# Tuning a minibinder against dimethyladenosine transferase

The target is dimethyladenosine transferase from Actinomycetota, possibly just one domain of it: MTDTLTASASAVVDAPADEVFAYICRPTAHPAISGDGSVRGIVTGPEQLSGKGDRFGTRMKMYGLPYRITNTVVEFEPGKRIAWSHPGKHRWRWEVEALPDGRSTVTETFDMSPSPLKPALRLLGYPGAHQSNVERSVANVARHFAD

The starting 70-residue minibinder: MSEELREFLEKAKKIAKEYGFPEPEEDNEVKLVKENEDILVLAYVDKDGDTTFYAYDKKTKKVVPIFFGR

All structures and outcomes here are computational: a prediction, not an assay, decides each comparison.

## The binder's sheet and the target's hydrophobic surface

The first mutant combines K34→E, N36→F and F53→M. On strand 1, K34 rests against target L124 and N36 grazes target L123, while F53 on strand 3 covers target L65 and Y67. The predicted interaction suffers badly relative to the starting design, which remains the incumbent. No reliable pose emerges. Losing an aromatic ring from a hydrophobic patch could be costly, but any of the swaps may be responsible.

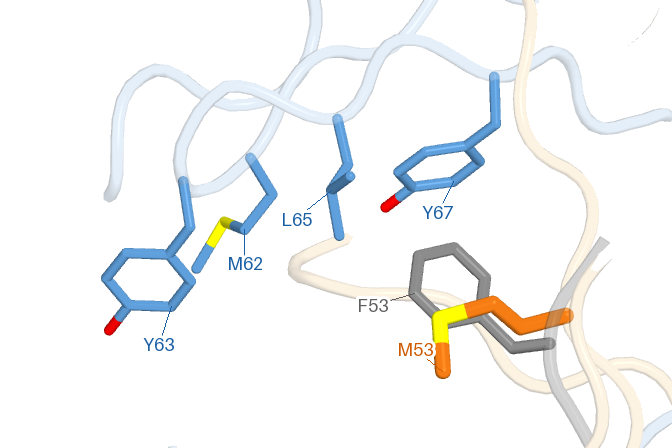
F53→M beside target M62, Y63, L65 and Y67, with the old side chain gray, the new one orange and the target blue. In every panel, a dashed line is a polar contact in that particular model; the text counts only contacts that most of the models share.

Consider Y19→F with K34→H. Y19, in helix 1, has no consistent target contact, and K34 lies against target L124. Predicted affinity is lowered, so neither swap is kept. The pose is again uncertain. Both mutants so far replace K34, whose long aliphatic stem may suit a leucine neighbor, though neither isolates it.

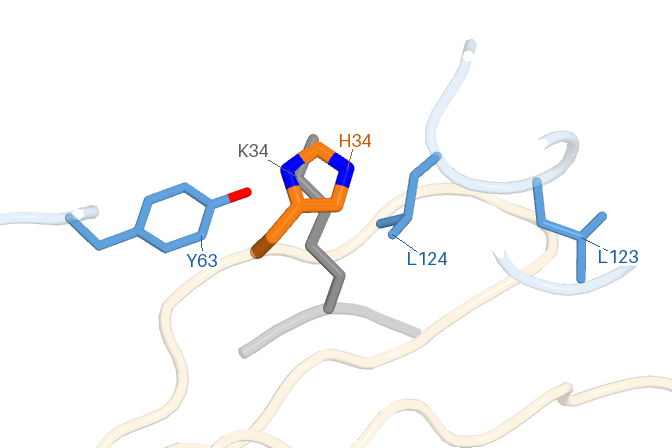
K34→H near target Y63, L123 and L124.

Next come I39→Y, T51→I and F68→V. I39, on strand 2, touches target A120 and L123. T51, on strand 3, contacts target L65 and hydrogen-bonds to the backbone of target P66. F68, in the C-terminal loop, sits among target M62, Y63, Y67, L124 and Y126. The predicted call: worse, and the incumbent stays. Without a trustworthy pose I can only infer causes: isoleucine lacks threonine's hydroxyl, and valine fills much less space than phenylalanine.

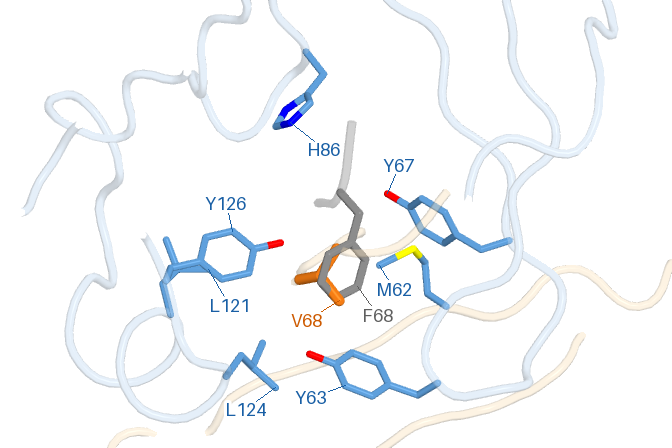
F68→V, laid onto the earlier design's pose, among target M62, Y63, Y67, H86, L121, L124 and Y126.

D50→N and V64→L alter a strand 3 salt bridge to target R68 and a strand 4 contact with target L117. Together they are predicted to be roughly neutral for binding, and are not kept. N50 only brushes target P66, and L64 meets target A120 instead. The salt bridge seems dispensable, unless the leucine offsets its loss.

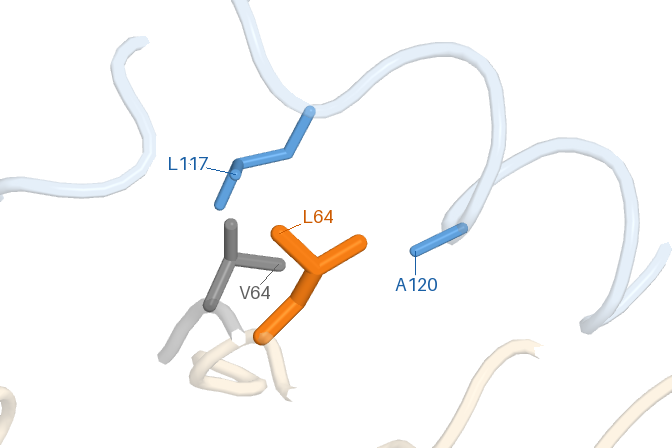
V64→L beside target L117 and A120.

## The C-terminus, strand 3 and outlying positions

R70→H changes the last residue. The arginine lies against target V39 and W92, forms a salt bridge with target E108 and hydrogen-bonds to target S137. The modelled interaction benefits, and this mutant becomes the incumbent. H70 hydrogen-bonds to target H30, nestles against target V39, F56 and T58, and retains a backbone bond to target W84. A compact ring with polar nitrogens probably suits this partly aromatic pocket better than a long, charged chain.

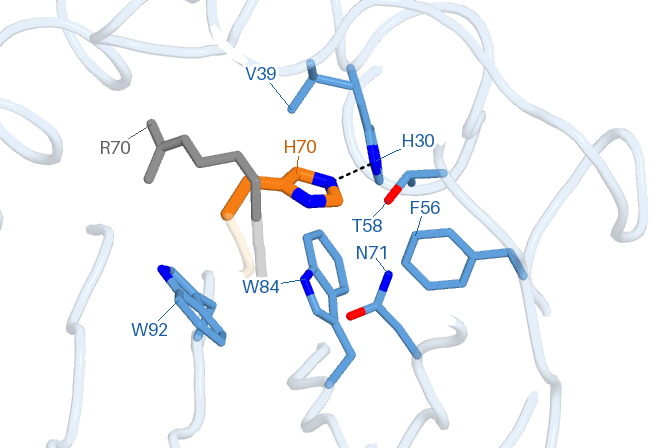
R70→H among target H30, V39, F56, T58, N71, W84 and W92.

Now take E25→S, D50→W and A55→L. E25 is a loop residue with no lasting target contact, D50 pairs with target R68, and A55 on strand 3 hardly reaches target L117 and A120. Predicted affinity rises, and all three swaps carry forward. W50 spreads across target R59, P66, Y67 and R68, while L55 reaches target A120, L123 and L124. S25 remains off the interface. Added nonpolar burial is the likely explanation, though the credit cannot be divided.

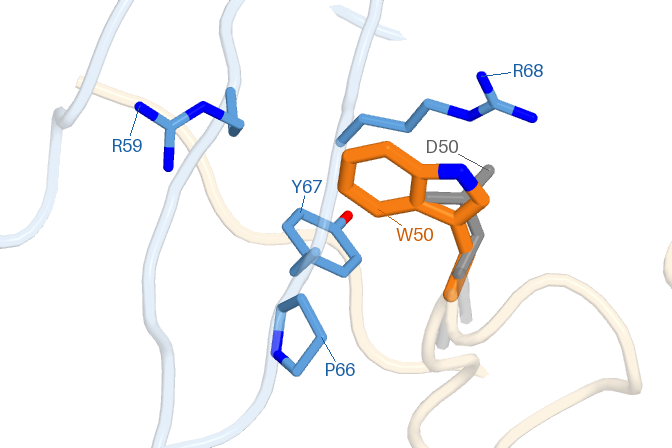
D50→W against target R59, P66, Y67 and R68.

T60→E puts a negative charge on a binder loop that has no regular contact with the target. The computed call: worse, so the incumbent stands. E60 makes no steady contact either, and binder F21 picks up target P87. These contacts do not explain the drop.

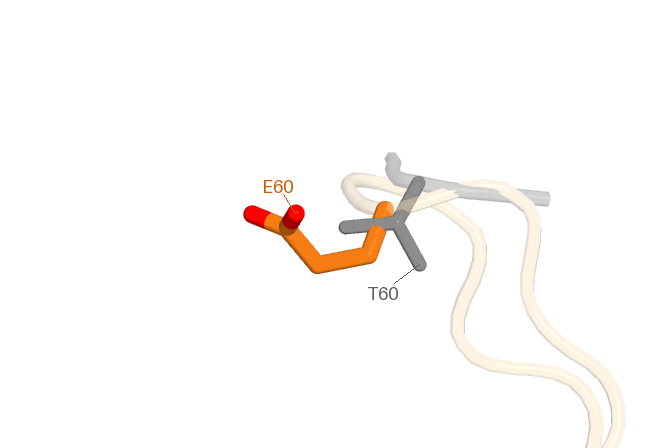
T60→E, with no target residue close enough to draw.

The same T60→E now comes with F8→I in helix 1, another position away from the target. The pair is predicted to be beneficial for binding, and both enter the incumbent. Neither new residue engages the target. Since T60→E alone loses ground, F8→I makes the difference in this background, perhaps through the binder's internal packing.

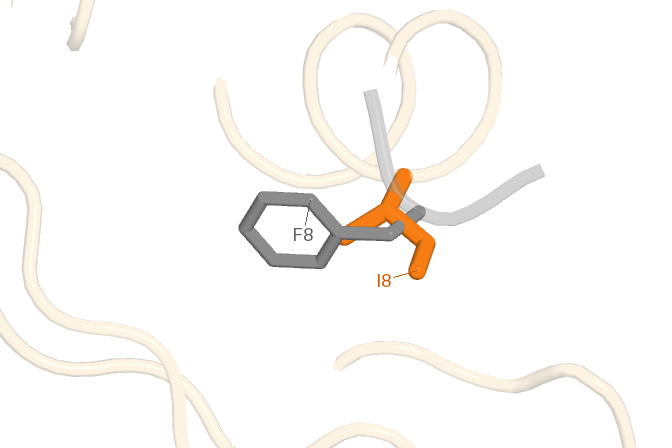
F8→I, with no target residue near enough to show.

## The pocket around target W92

The next mutant carries K31→D, I39→M and H70→Y. K31, on strand 1, leans on target L65, and I39 on target L123. In the incumbent's current model, H70 sits against target S34, W92 and E108, hydrogen-bonding to the glutamate. The predicted interaction suffers heavily, and nothing is kept. D31 scarcely reaches target L65, while M39 keeps its contact. Y70 touches target H30, S34, V39, W84 and W92 but loses the hydrogen bond. That loss, or the short carboxylate beside a leucine, may outweigh the extra packing.

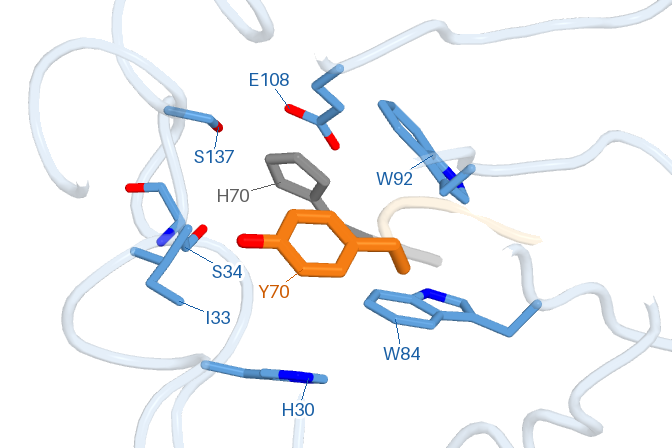
H70→Y among target H30, I33, S34, W84, W92, E108 and S137.

Consider F67→V with H70→N. F67, in the C-terminal loop, covers target I69, H86, P87 and G88, and H70 holds target W92 and E108. Predicted affinity falls far below the incumbent's, so both are dropped. V67 retains only target I69 and H86, and N70 skims the pocket walls without settling against them. Both swaps trade a ring for something smaller, probably leaving their sites underfilled.

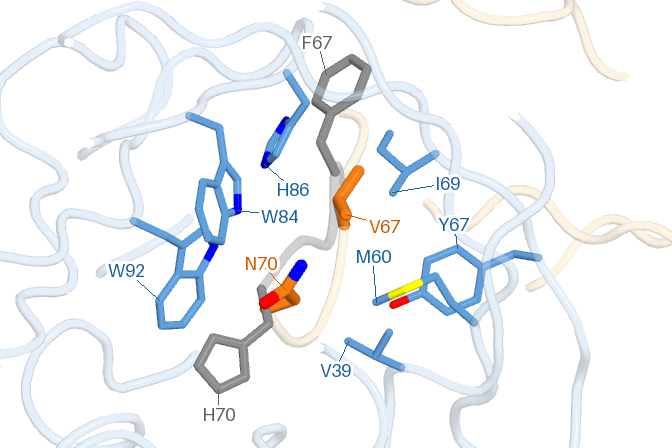
H70→N and F67→V near target V39, M60, Y67, I69, W84, H86 and W92.

W50→D and H70→R restore two starting residues, replacing the tryptophan over target R59 and P66 to R68 and the histidine beside target W92 and E108. The predicted call: far worse, and the incumbent holds. D50 regains its salt bridge to target R68 and R70 its bridge to target E108, while binder F68 loses target Y63 and its backbone bond to target Y67. The salt bridges apparently cannot replace the two rings, perhaps because burying charges costs them their hydration.

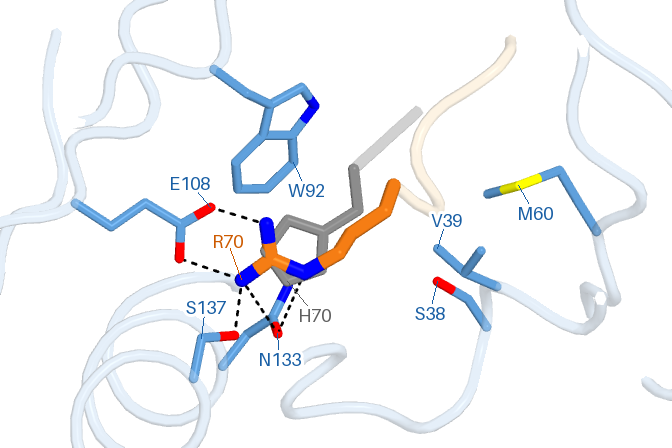
H70→R among target S38, V39, M60, W92, E108, N133 and S137.

## Helix 1 and the C-terminal loop

I15→V and Y19→W, both in helix 1, arrive with E35→D on strand 1. Only Y19 approaches the target, just grazing its L117. This set is predicted to be beneficial for binding and becomes the incumbent. W19 lies against target G88, P116 and L117, while V15 and D35 make no steady contact. The larger indole plausibly closes a gap to these target loops, although the other swaps could contribute indirectly.

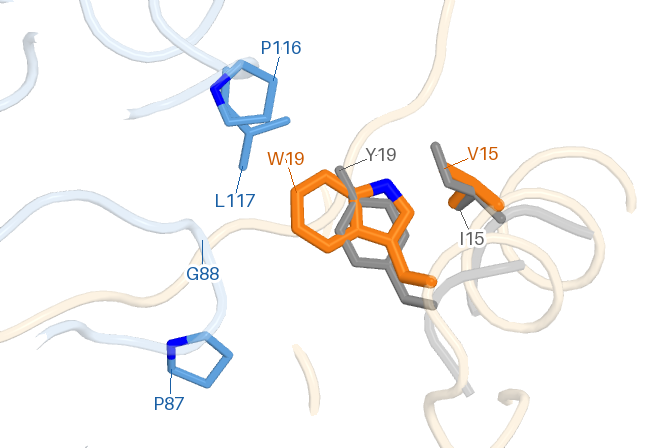
Y19→W and I15→V, with target P87, G88, P116 and L117.

Then come K31→R, D38→Y and I66→M. K31 contacts target L65, the loop residue D38 brushes target L123, and I66 in the C-terminal loop rests on target L124. The modelled interaction suffers greatly, and the mutant is set aside. Each new residue keeps its predecessor's partner, so the direct contacts explain little. Elsewhere, binder K34 loses target L124, F68 loses target Y63, and H70 loses a bond to the target G35 backbone, suggesting a subtle shift in pose.

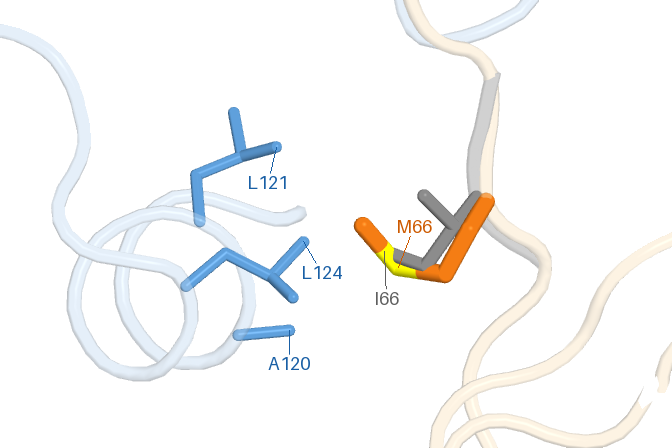
I66→M beside target A120, L121 and L124.

Take K13→Q, F21→H and F67→Y. K13 in helix 1 is off the interface, and the loop residue F21 touches target P87. F67 contacts target I69, P87 and G88, with a backbone bond to target H86. Predicted affinity is lowered, leaving the incumbent in place. Q13 stays clear of the target, and H21 loses the proline. Y67 gains target L117 but gives up target I69 and the backbone bond. More polar rings may fit poorly around target P87, though neither is tested alone.

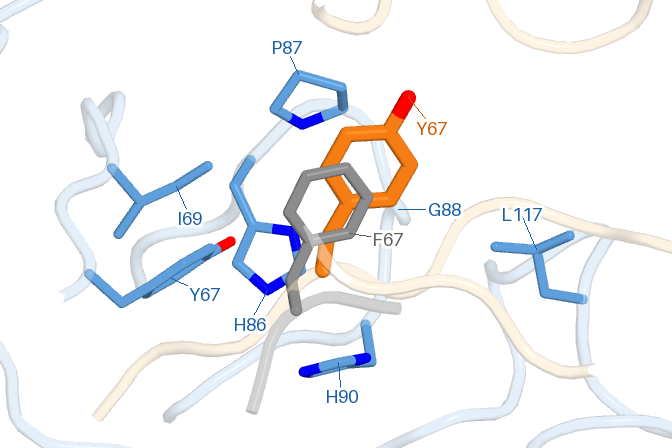
F67→Y among target Y67, I69, H86, P87, G88, H90 and L117.

F53→D comes with G69→L. F53 covers target Y63, L65 and Y67, while G69 passes lightly by target residues including M60, M62, H86 and W92. The computed call: far worse, so neither is retained. D53 keeps only a faint contact with target Y63. L69 meets target M62, but binder F67 loses target P87 and G88. A charge on the hydrophobic patch and a crowded loop are both plausible causes.

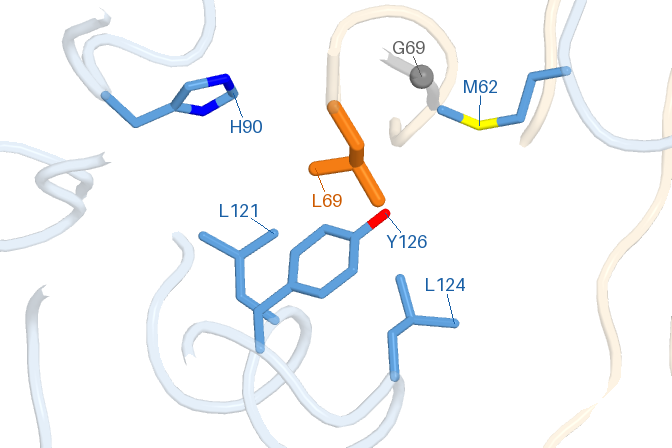
G69→L near target M62, H90, L121, L124 and Y126, with the old binder laid onto the new pose.

F21→L and G69→W replace the ring on target P87 and the same closely surrounded glycine. They are predicted to be strongly detrimental to binding and are discarded. L21 hardly touches the proline. W69 reaches target W84 and W92, but binder K34 and F68 both lose target L124. Both large replacements for G69 accompany lost contacts nearby, so the loop may need glycine's small size or flexibility, although each comes with a second swap.

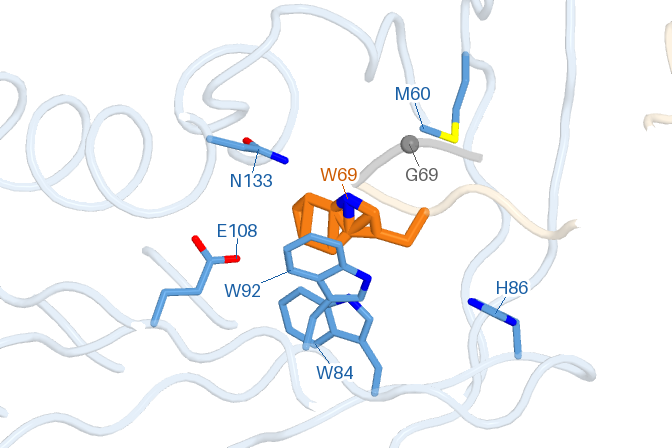
G69→W among target M60, W84, H86, W92, E108 and N133, with the old binder laid onto the new pose.

## What this target wants from a binder

The best design carries F8→I, I15→V, Y19→W, E25→S, E35→D, D50→W, A55→L, T60→E and R70→H, and is predicted to bind far better than the start, with a confidently modelled interface: MSEELREILEKAKKVAKEWGFPEPSEDNEVKLVKDNEDILVLAYVDKDGWTTFYLYDKKEKKVVPIFFGH

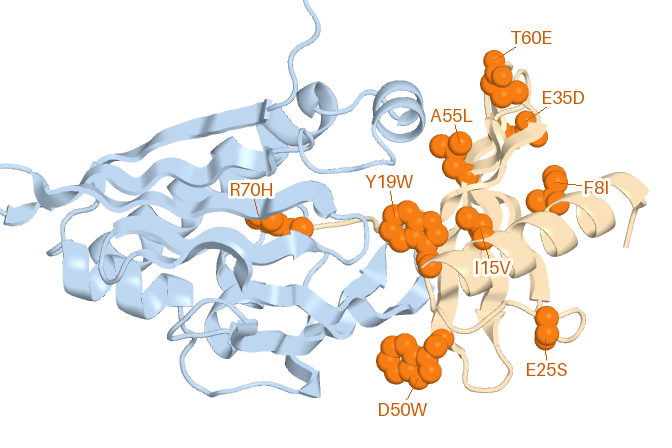
The final complex, with the target pale blue, the binder pale orange and side chains that differ from the start as orange spheres.

The predictions favor nonpolar coverage of the target's Y63 to R68 stretch: a broad aromatic at binder position 50, phenylalanine at 53, and T51 bonding to the target P66 backbone. Against the target helix bearing A120, L123 and L124, they favor aliphatic surface from binder L55, I39, I66 and the stem of K34. Binder W19, F21 and F67 supply rings for the target loops around P87 and L117.

At the C-terminus, they favor F68 against target M62, Y63 and L124, glycine at 69, and histidine at 70, which combines ring packing on target W92 with hydrogen bonds to target E108 and N133. Histidine over arginine is the one interface gain shown by a lone swap; the other preferences rest on combined swaps and modelled contacts.

The predictions argue against shrinking the binder's phenylalanines, placing acids beside target L65 or L124, adding bulk at position 69, and trading the rings at 50 and 70 for salt bridges.